User: The target is tail completion protein gp17 from Pseudomonadota, and the sequence may be only one domain of it. The binder is an antibody Fv, with residues numbered sequentially along each chain.

Target: METALRALLASSPAVSALISDTRLQINWGVHPQGVALPALVLNVISDRDNSLHMQGTGGLWQGRVQIDCYGAVYADALALADAAIALLHGHRAAPFALILMDARRDHHDTGAADRPYRIGLDFIINYRRA

Starting design: VH: EVQLLESGGGLVQPGGSLRLSCAASGITFEDGSFEYWVRQAPGKGLEWIGSIFLEDGPTTYYADSAKGRFTISRDNSKNTLYLQMNSLRAEDTAVYYCARGLGKTKLYMRLWGQGTLVTVSS VL: DIQMTQSPSSLSASVGDRVTITCQASESVFANLLAWYQQKPGKAPKLLIYRASNLQSGVPSRFSGSGSGTDFTLTISSLQPEDFATYYCQQLYVLYDVEYTFGGGTKVEIK

Modelled complex:
Amino acid sequence: METALRALLASSPAVSALISDTRLQINWGVHPQGVALPALVLNVISDRDNSLHMQGTGGLWQGRVQIDCYGAVYADALALADAAIALLHGHRAAPFALILMDARRDHHDTGAADRPYRIGLDFIINYRRA
Amino acid sequence: EVQLLESGGGLVQPGGSLRLSCAASGITFEDGSFEYWVRQAPGKGLEWIGSIFLEDGPTTYYADSAKGRFTISRDNSKNTLYLQMNSLRAEDTAVYYCARGLGKTKLYMRLWGQGTLVTVSS
Amino acid sequence: DIQMTQSPSSLSASVGDRVTITCQASESVFANLLAWYQQKPGKAPKLLIYRASNLQSGVPSRFSGSGSGTDFTLTISSLQPEDFATYYCQQLYVLYDVEYTFGGGTKVEIK
């Protein structure tokens, strides 16, 4: 799930328009010290085997992933959020059975050096685990 | 020196086909490459034809004027971009450019070839 | 589909003049993804400005871009002999689909 989701974001033309180095600026866990903005940070909130509710189906999992969209200016955080929603909401391609946006939170930071603007997005990720 | 060089232009009859090539030197076509085809009719403005993005595998996009008739492909082993044009019409007469994005300008047409003329006439 | 209206279609100016070229999109341009290109006769276009206001490396500082949403401007603060060319804006739509649209061009000629 994690590798495929990051790769999907990194391959998006809209994300690539906003992020100069997707290898450094799209990260699981934390935004690395000294790495430029705009940036995406992904965190697994929950991940469970959902196939137990569907008799005769195995390996279907459901994750909840928070994607934080950071920008030095609010417009950049907003554009990243729009790009992530456009890419991920309704997405259906292996290994993903269906991705849906569930929630958005604006954190109203000022974009100061230690307080970048942040928009948090929650996605429900239905995927097959090998 | 980084260069793009188009070839394969010429005279073709309406309904015909033609394949354009864009050879790169000084750089390689590989992962993270974004390439474009643009045409310009004599005395007219620029028109985007299509793009090939290879961030995670080849994805192609086409202008409405090209959909169903033109196909963009790339052969990384030959370091060459292609435009296959089918069902050509008189309005396809133009100079055809290949272009590539670089770094911060990867979604923009930073590096251009010199162009190759395609003439569609009876 | 997004239409780009570029004005004027041509202009005449003298060396040293301030030149302003406008570009209007039929709908708001995502993330100000708009480029300006210069093209001289018989040559390929050259990228001047990306993302509405960012000057490309190697482009003289007399060139500047501004604007947002639907209205964008290229300014040449003091026209030089080498600046007589045709200028094109281009929007980059990459959100749900990919569509690149050029404006019709503005020819800048010697007065």

How does the starting design sit?

Expert: The effects described here were determined computationally, by scoring modelled interfaces, and not by experiment; the structures are computed too. In the model, the design sits on a surface of small side chains, mostly alanines and serines on helices. From the heavy chain, F34 in CDR-H1 rests on target S16, F53 and E55 in CDR-H2 touch target P13 and S11, and in CDR-H3 K104 meets S20, K106 meets S16, and L107 covers P13 and A17. From the light chain, F30 and L33 in CDR-L1 contact target A79 and A17, and R51 in CDR-L2 forms a salt bridge with D76. In CDR-L3, V94 covers P13 and A14, L95 sits against A83 and A86, Y96 touches A86, and V98 touches P13.

User: Round one changes light-chain F30P, in CDR-L1. What happens?

Expert: The modelled interaction gets weaker, so the starting design remains the running best. F30 had its ring against target A79. With P30 the model no longer places the complex reliably, so no new contact can be read. Proline is smaller and has no aromatic ring, which probably leaves A79 poorly covered.

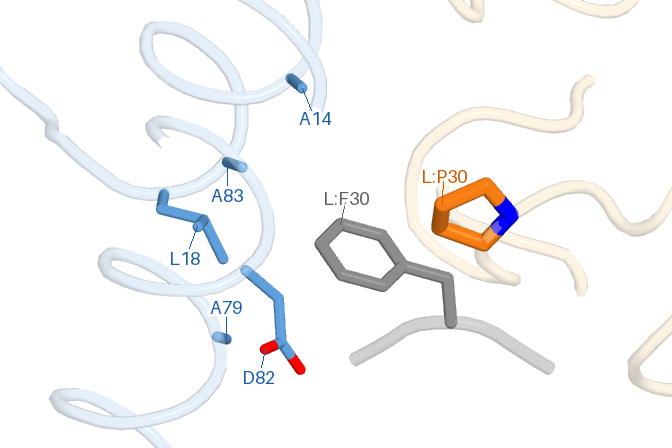
Light-chain F30P, with the old side chain in gray, the new one in orange, and target residues including L18, A79 and A83 in blue. These views use one predicted model apiece and draw its polar contacts as dashes; only those that persist from model to model count as bonds in the text.

User: Round two moves to CDR-L3, with light-chain L95Y on the running best.

Expert: The calculation strongly disfavors it, and L95 stays. L95 lies against target A83 and A86, a greasy patch of two small residues. The model gives no dependable placement for Y95. Tyrosine is larger and carries a polar hydroxyl, so it likely suits this patch less well than leucine.

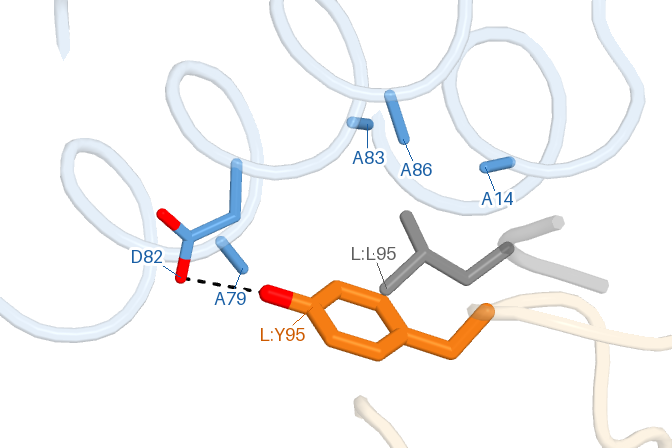
Light-chain L95Y near target A83 and A86.

User: Round three tries the same residue type next door: light-chain V94Y.

Expert: This is predicted to diminish binding greatly, and V94 is kept. V94 is a compact, nonpolar contact for target P13 and A14. Once it becomes Y94, the modelled arrangement is no longer trustworthy. The likely problem is tyrosine's added bulk where a small side chain had fitted.

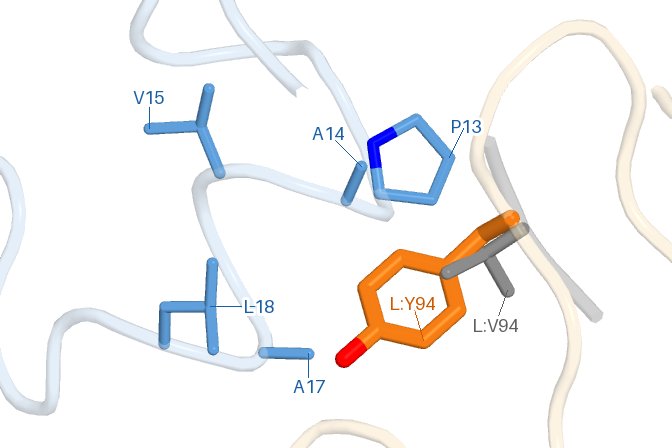
Light-chain V94Y near target P13, A14 and A17.

User: Round four pairs heavy-chain E55D, in CDR-H2, with light-chain V94Y.

Expert: The modelled interaction gets much weaker, and neither change is carried forward. E55 had touched target S11 and V94 had covered P13 and A14, but the model can't settle on a position for the pair. V94Y alone already did this badly, so it may account for the whole loss. Nothing here tells us whether the shorter D55 is acceptable.

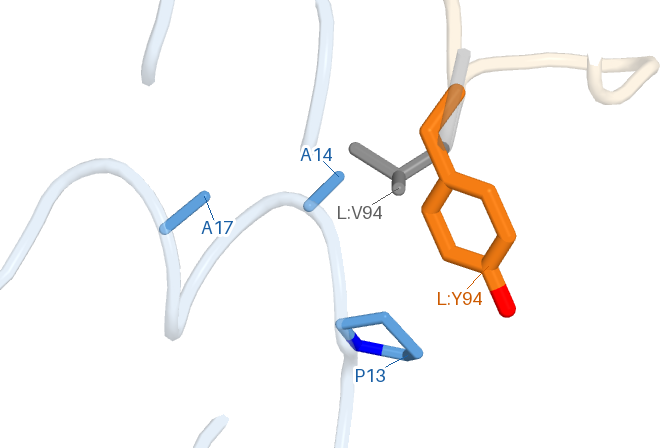
Light-chain V94Y, from the pair with heavy-chain E55D, near target P13, A14 and A17.

User: Round five combines two heavy-chain changes, E55F in CDR-H2 and K106E in CDR-H3.

Expert: The calculation disfavors the pair by a wide margin, so E55 and K106 both stay. They had rested on target S11 and S16, and neither replacement gets a reliable position. One swaps a charge for a large ring and the other reverses a charge. Either could be responsible, and the contacts don't separate them.

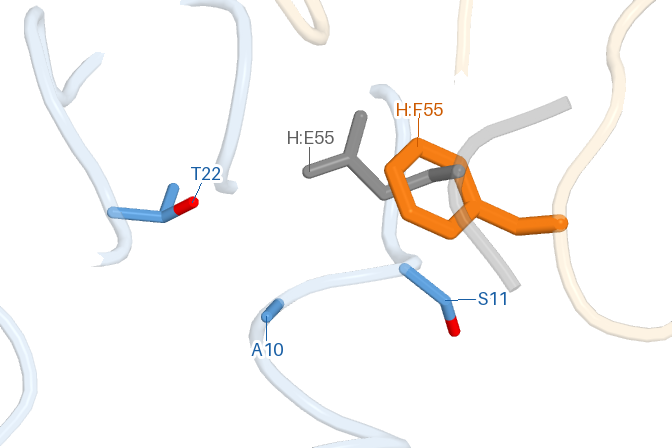
Heavy-chain E55F, from the pair with K106E, near target A10, S11 and T22.

User: Round six uses closer relatives on the light chain: F30Y plus V94I.

Expert: Binding is predicted to drop sharply, and the running best is unchanged. F30 had met target A79, and V94 had met P13 and A14. Y30 keeps an aromatic ring and I94 stays nonpolar, yet the model loses confidence in the complex. The contacts don't explain why such mild changes cost so much, or which one matters more.

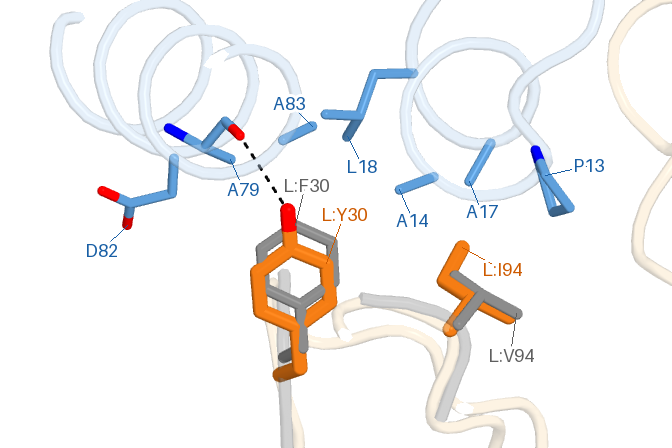
Light-chain F30Y and V94I near target P13, A14 and A79.

User: Round seven is also conservative: light-chain L33I in CDR-L1 with L95M in CDR-L3.

Expert: The modelled interaction is far weaker, and both leucines remain. L33 had touched target A17, while L95 had covered A83 and A86. I33 and M95 are both nonpolar, so lost greasiness is not the answer. A change of side-chain shape may be, though the pair can't show at which position.

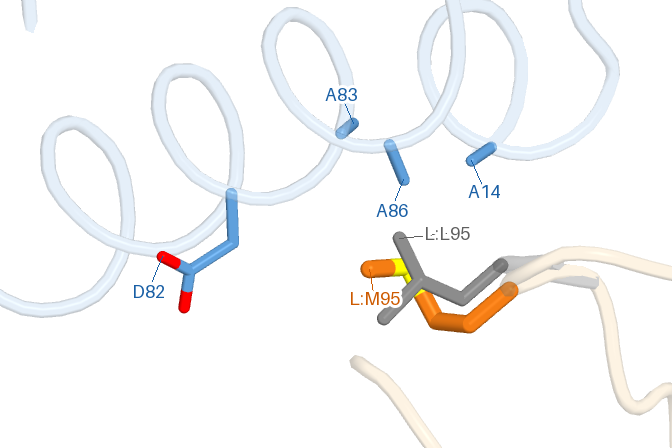
Light-chain L95M, from the pair with L33I, near target A83 and A86.

User: Round eight joins heavy-chain F34K, in CDR-H1, with K106R, in CDR-H3.

Expert: The calculation sees almost no difference, so the running best keeps F34 and K106. K34 gives up the contact F34 had with target S16 and finds no lasting replacement. R106 engages more of the target than K106 did: its side chain hydrogen-bonds to the backbone of S16, I19 and S20. That gain may offset the loss at 34.

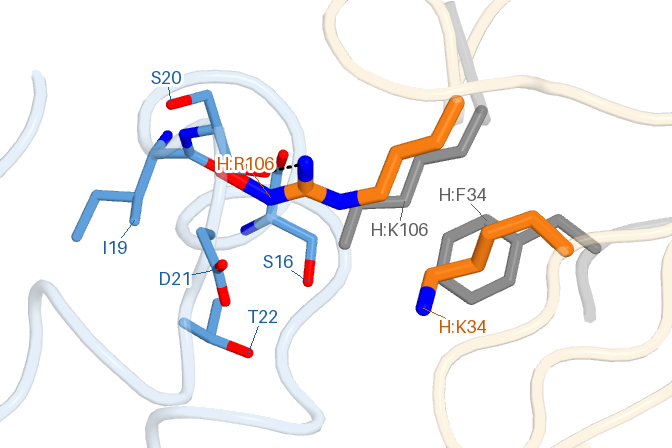
Heavy-chain F34K and K106R near target S16, I19 and S20.

User: Round nine pairs heavy-chain E55H with light-chain L95A.

Expert: This pair is predicted to diminish binding heavily, and it is dropped. E55 had touched target S11, and L95 had lain against A83 and A86. The model finds no convincing arrangement for H55 and A95. Alanine is much smaller than leucine, so an undercovered patch is a plausible cause, but H55 may contribute too.

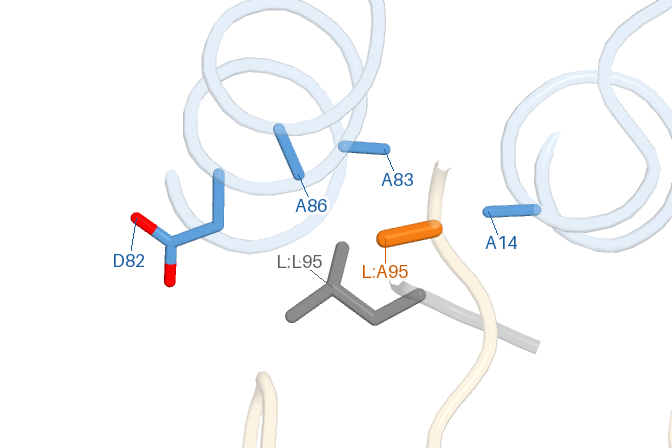
Light-chain L95A, from the pair with heavy-chain E55H, near target A83 and A86.

User: Round ten changes two heavy-chain residues, D31Y in CDR-H1 and E55G in CDR-H2.

Expert: The modelled interaction gets stronger, so Y31 and G55 are carried into a new running best. D31 had no steady contact, whereas Y31 lies against target A10 and R23. G55 lets go of S11. Nearby, F34 moves from S16 to P13, F53 adds S16, and the K106 side chain hydrogen-bonds to the backbone of I19. Y31's new contacts probably help, but the two changes were not tested apart.

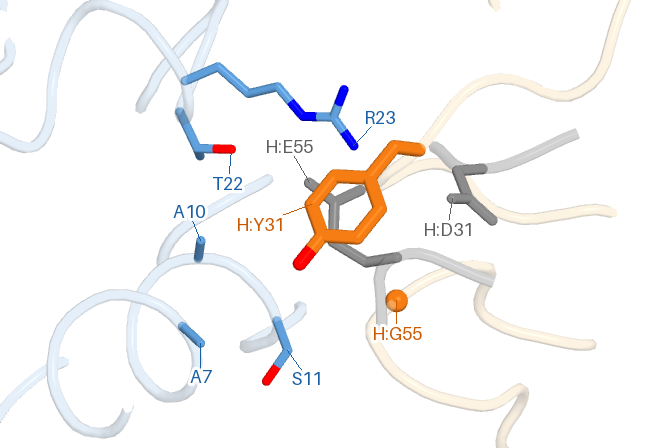
Heavy-chain D31Y and E55G near target A10, S11 and R23, with the old binder laid onto the new pose.

User: From that running best, round eleven returns heavy-chain Y31 to aspartate, Y31D, and adds D56M in CDR-H2.

Expert: The prediction is roughly level, so Y31 and D56 stay. D31 again lacks a steady contact, losing target A10 and R23. M56 settles against A7, where D56 had only brushed A7 and S11. That nonpolar contact may compensate for the missing tyrosine, which also means Y31 can't be called essential.

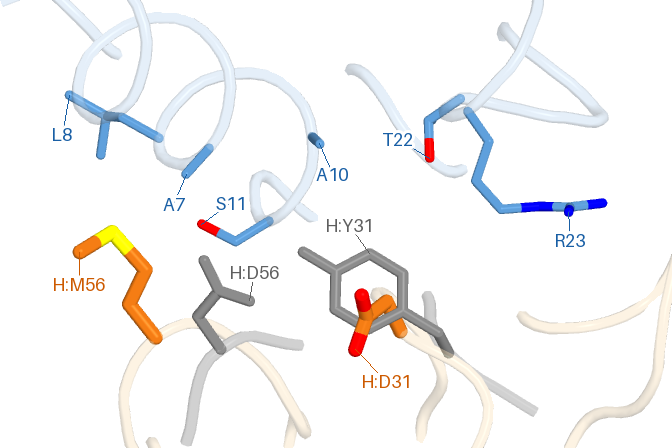
Heavy-chain Y31D and D56M near target A7, A10 and R23.

User: Round twelve puts a ring beside Y31: heavy-chain G32F, with D56E in CDR-H2.

Expert: The calculation neither favors nor disfavors this clearly, and the running best stands. G32 had only grazed target S16, while F32 covers A10 and S11. E56 makes just a slight contact with S11, and Y31 loses its hold on R23. The gain and the loss probably cancel out.

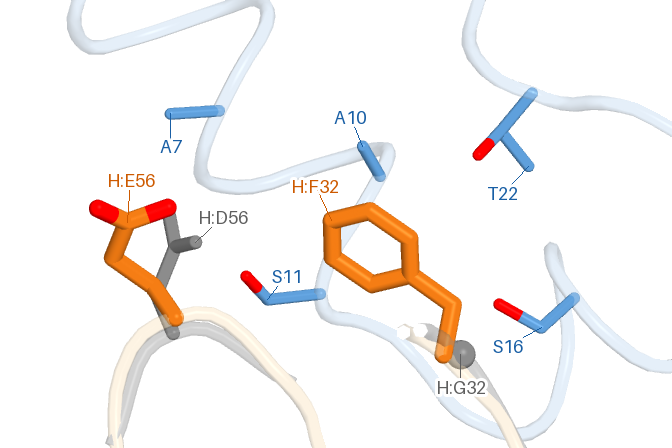
Heavy-chain G32F and D56E near target A10, S11 and S16.

User: Round thirteen takes heavy-chain G32L together with light-chain L95F.

Expert: The pair is strongly disfavored, and G32 and L95 are retained. G32 had made only a marginal contact with target S16, but L95 had covered A83 and A86. No reliable placement emerges for L32 and F95. The larger ring at 95 may fit poorly on that patch, though L32 could share the blame.

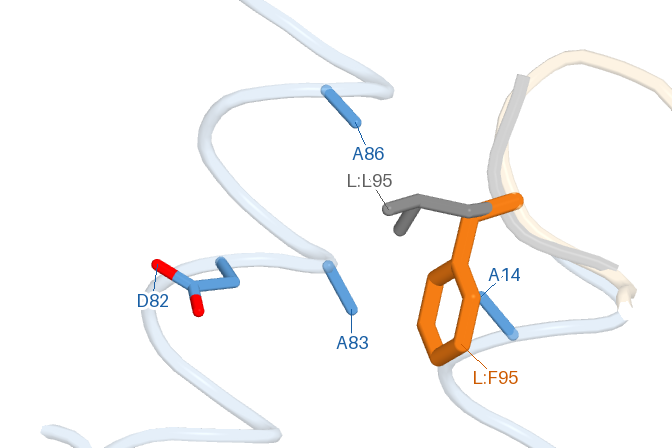
Light-chain L95F, from the pair with heavy-chain G32L, near target A83 and A86.

User: Round fourteen changes light-chain A31W in CDR-L1 and V94H in CDR-L3.

Expert: The modelled interaction weakens, and neither is kept. W31 does gain contact with target L18 and A79, which A31 had barely reached, but H94 loses P13 and A14. The whole pose shifts. Heavy-chain Y31 and D56 pick up R6, the latter through a salt bridge, while light-chain R51 loses its salt bridge with D76 and L95 leaves A83. The new contacts apparently don't repay the lost ones.

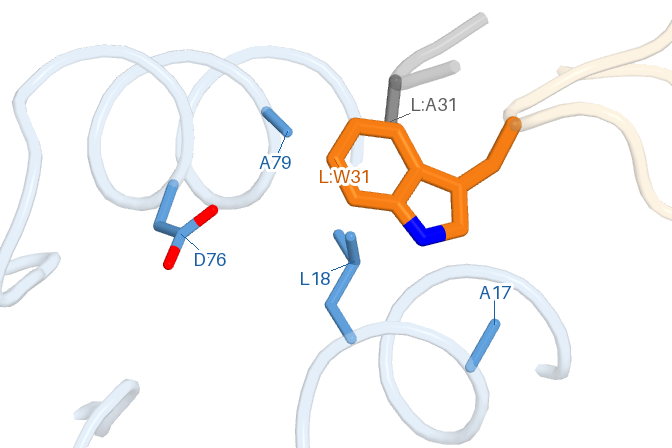
Light-chain A31W, from the pair with V94H, near target L18, D76 and A79.

User: Round fifteen pairs heavy-chain F34T with light-chain L33R.

Expert: Predicted binding falls steeply, so F34 and L33 remain. They had rested on target P13 and A17, and the model can't place T34 and R33 with confidence. A charged arginine is a poor match for the alanine that L33 covered, which may be the main fault, but the pair leaves that unproven.

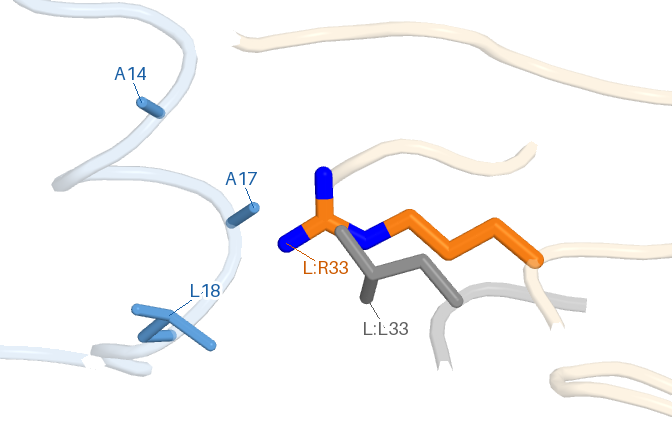
Light-chain L33R, from the pair with heavy-chain F34T, near target A14 and A17.

User: Round sixteen is a single change in CDR-H2, heavy-chain G55T.

Expert: The calculation favors it, and T55 joins the running best. G55 had no steady contact, while T55 rests on target S11. Since nothing else changed, the gain belongs to this residue. A small side chain probably fills space that glycine left open.

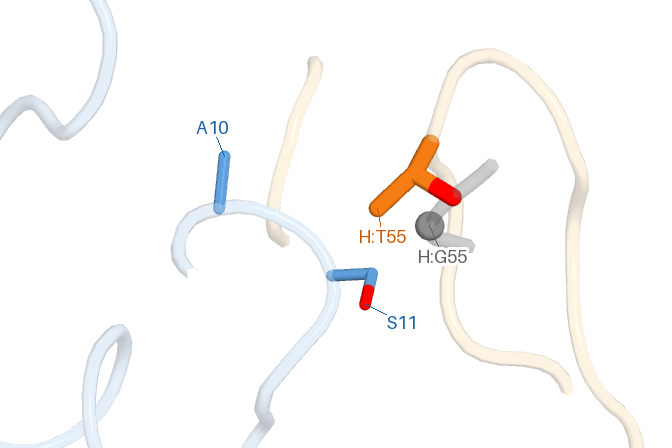
Heavy-chain G55T near target A10 and S11.

User: Round seventeen combines heavy-chain F34M, in CDR-H1, with G57D, in CDR-H2.

Expert: This pair is predicted to boost binding, and both changes are carried forward. M34 keeps the contact F34 had with target P13. D57, like G57, has no steady contact. The backbone of G32 gains a hydrogen bond to S16, while L107 lets go of P13. That hydrogen bond may help, but the contacts don't reveal how the credit divides.

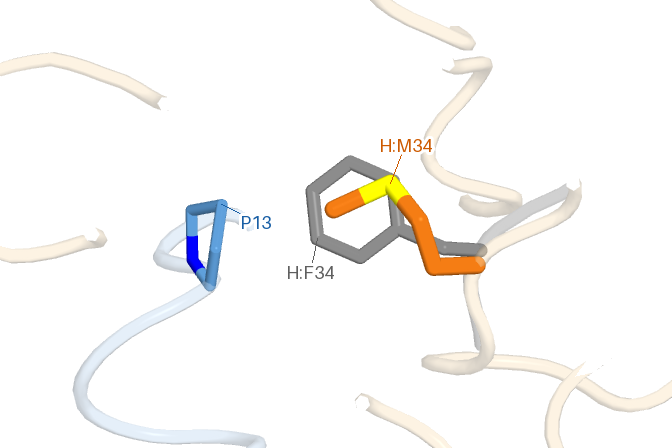
Heavy-chain F34M, from the pair with G57D, near target P13.

User: Which design is best overall, then?

Expert: The one from round seventeen, carrying heavy-chain D31Y, F34M, E55T and G57D. Its modelled interaction is far stronger than the starting design's, though confidence in the predicted interface is only moderate.

Final design: VH: EVQLLESGGGLVQPGGSLRLSCAASGITFEYGSMEYWVRQAPGKGLEWIGSIFLTDDPTTYYADSAKGRFTISRDNSKNTLYLQMNSLRAEDTAVYYCARGLGKTKLYMRLWGQGTLVTVSS VL: DIQMTQSPSSLSASVGDRVTITCQASESVFANLLAWYQQKPGKAPKLLIYRASNLQSGVPSRFSGSGSGTDFTLTISSLQPEDFATYYCQQLYVLYDVEYTFGGGTKVEIK

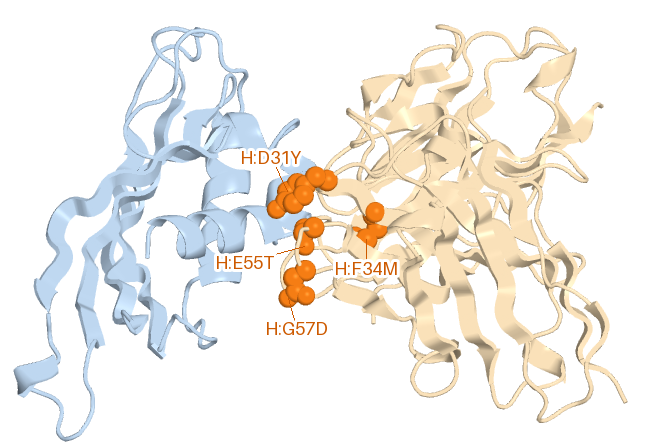
The whole final complex, with the target in pale blue, the binder in pale orange, and the side chains that differ from the start as orange spheres.

User: What does this target want from a binder?

Expert: The predictions favor a close nonpolar fit over its small helix residues. On the light chain, that means leucine at 95 against target A83 and A86: tyrosine alone did far worse there, and alanine, methionine and phenylalanine all fared badly in pairs. Valine at 94 suits P13 and A14. Tyrosine alone was far worse, while isoleucine and histidine lost only in company. Keep F30 by A79, since proline alone was predicted to weaken the design, and L33 by A17, where isoleucine and arginine were tried only in losing pairs. R51 is worth keeping for its modelled salt bridge with D76.

On the heavy chain, a small side chain at 55 is favored, with threonine on S11 predicted to do better than glycine. Methionine at 34 retains P13, but its benefit is tied to G57D. Y31 can reach A10 and R23, yet aspartate there came out level when D56M was present. At 106, a positive side chain can hydrogen-bond to the backbone around S16 to S20. Lysine and arginine both look workable, while glutamate appeared only in a pair that fared badly.

Above all, avoid enlarging 94 or 95 to tyrosine, and be wary of even mild swaps among the light-chain contacts.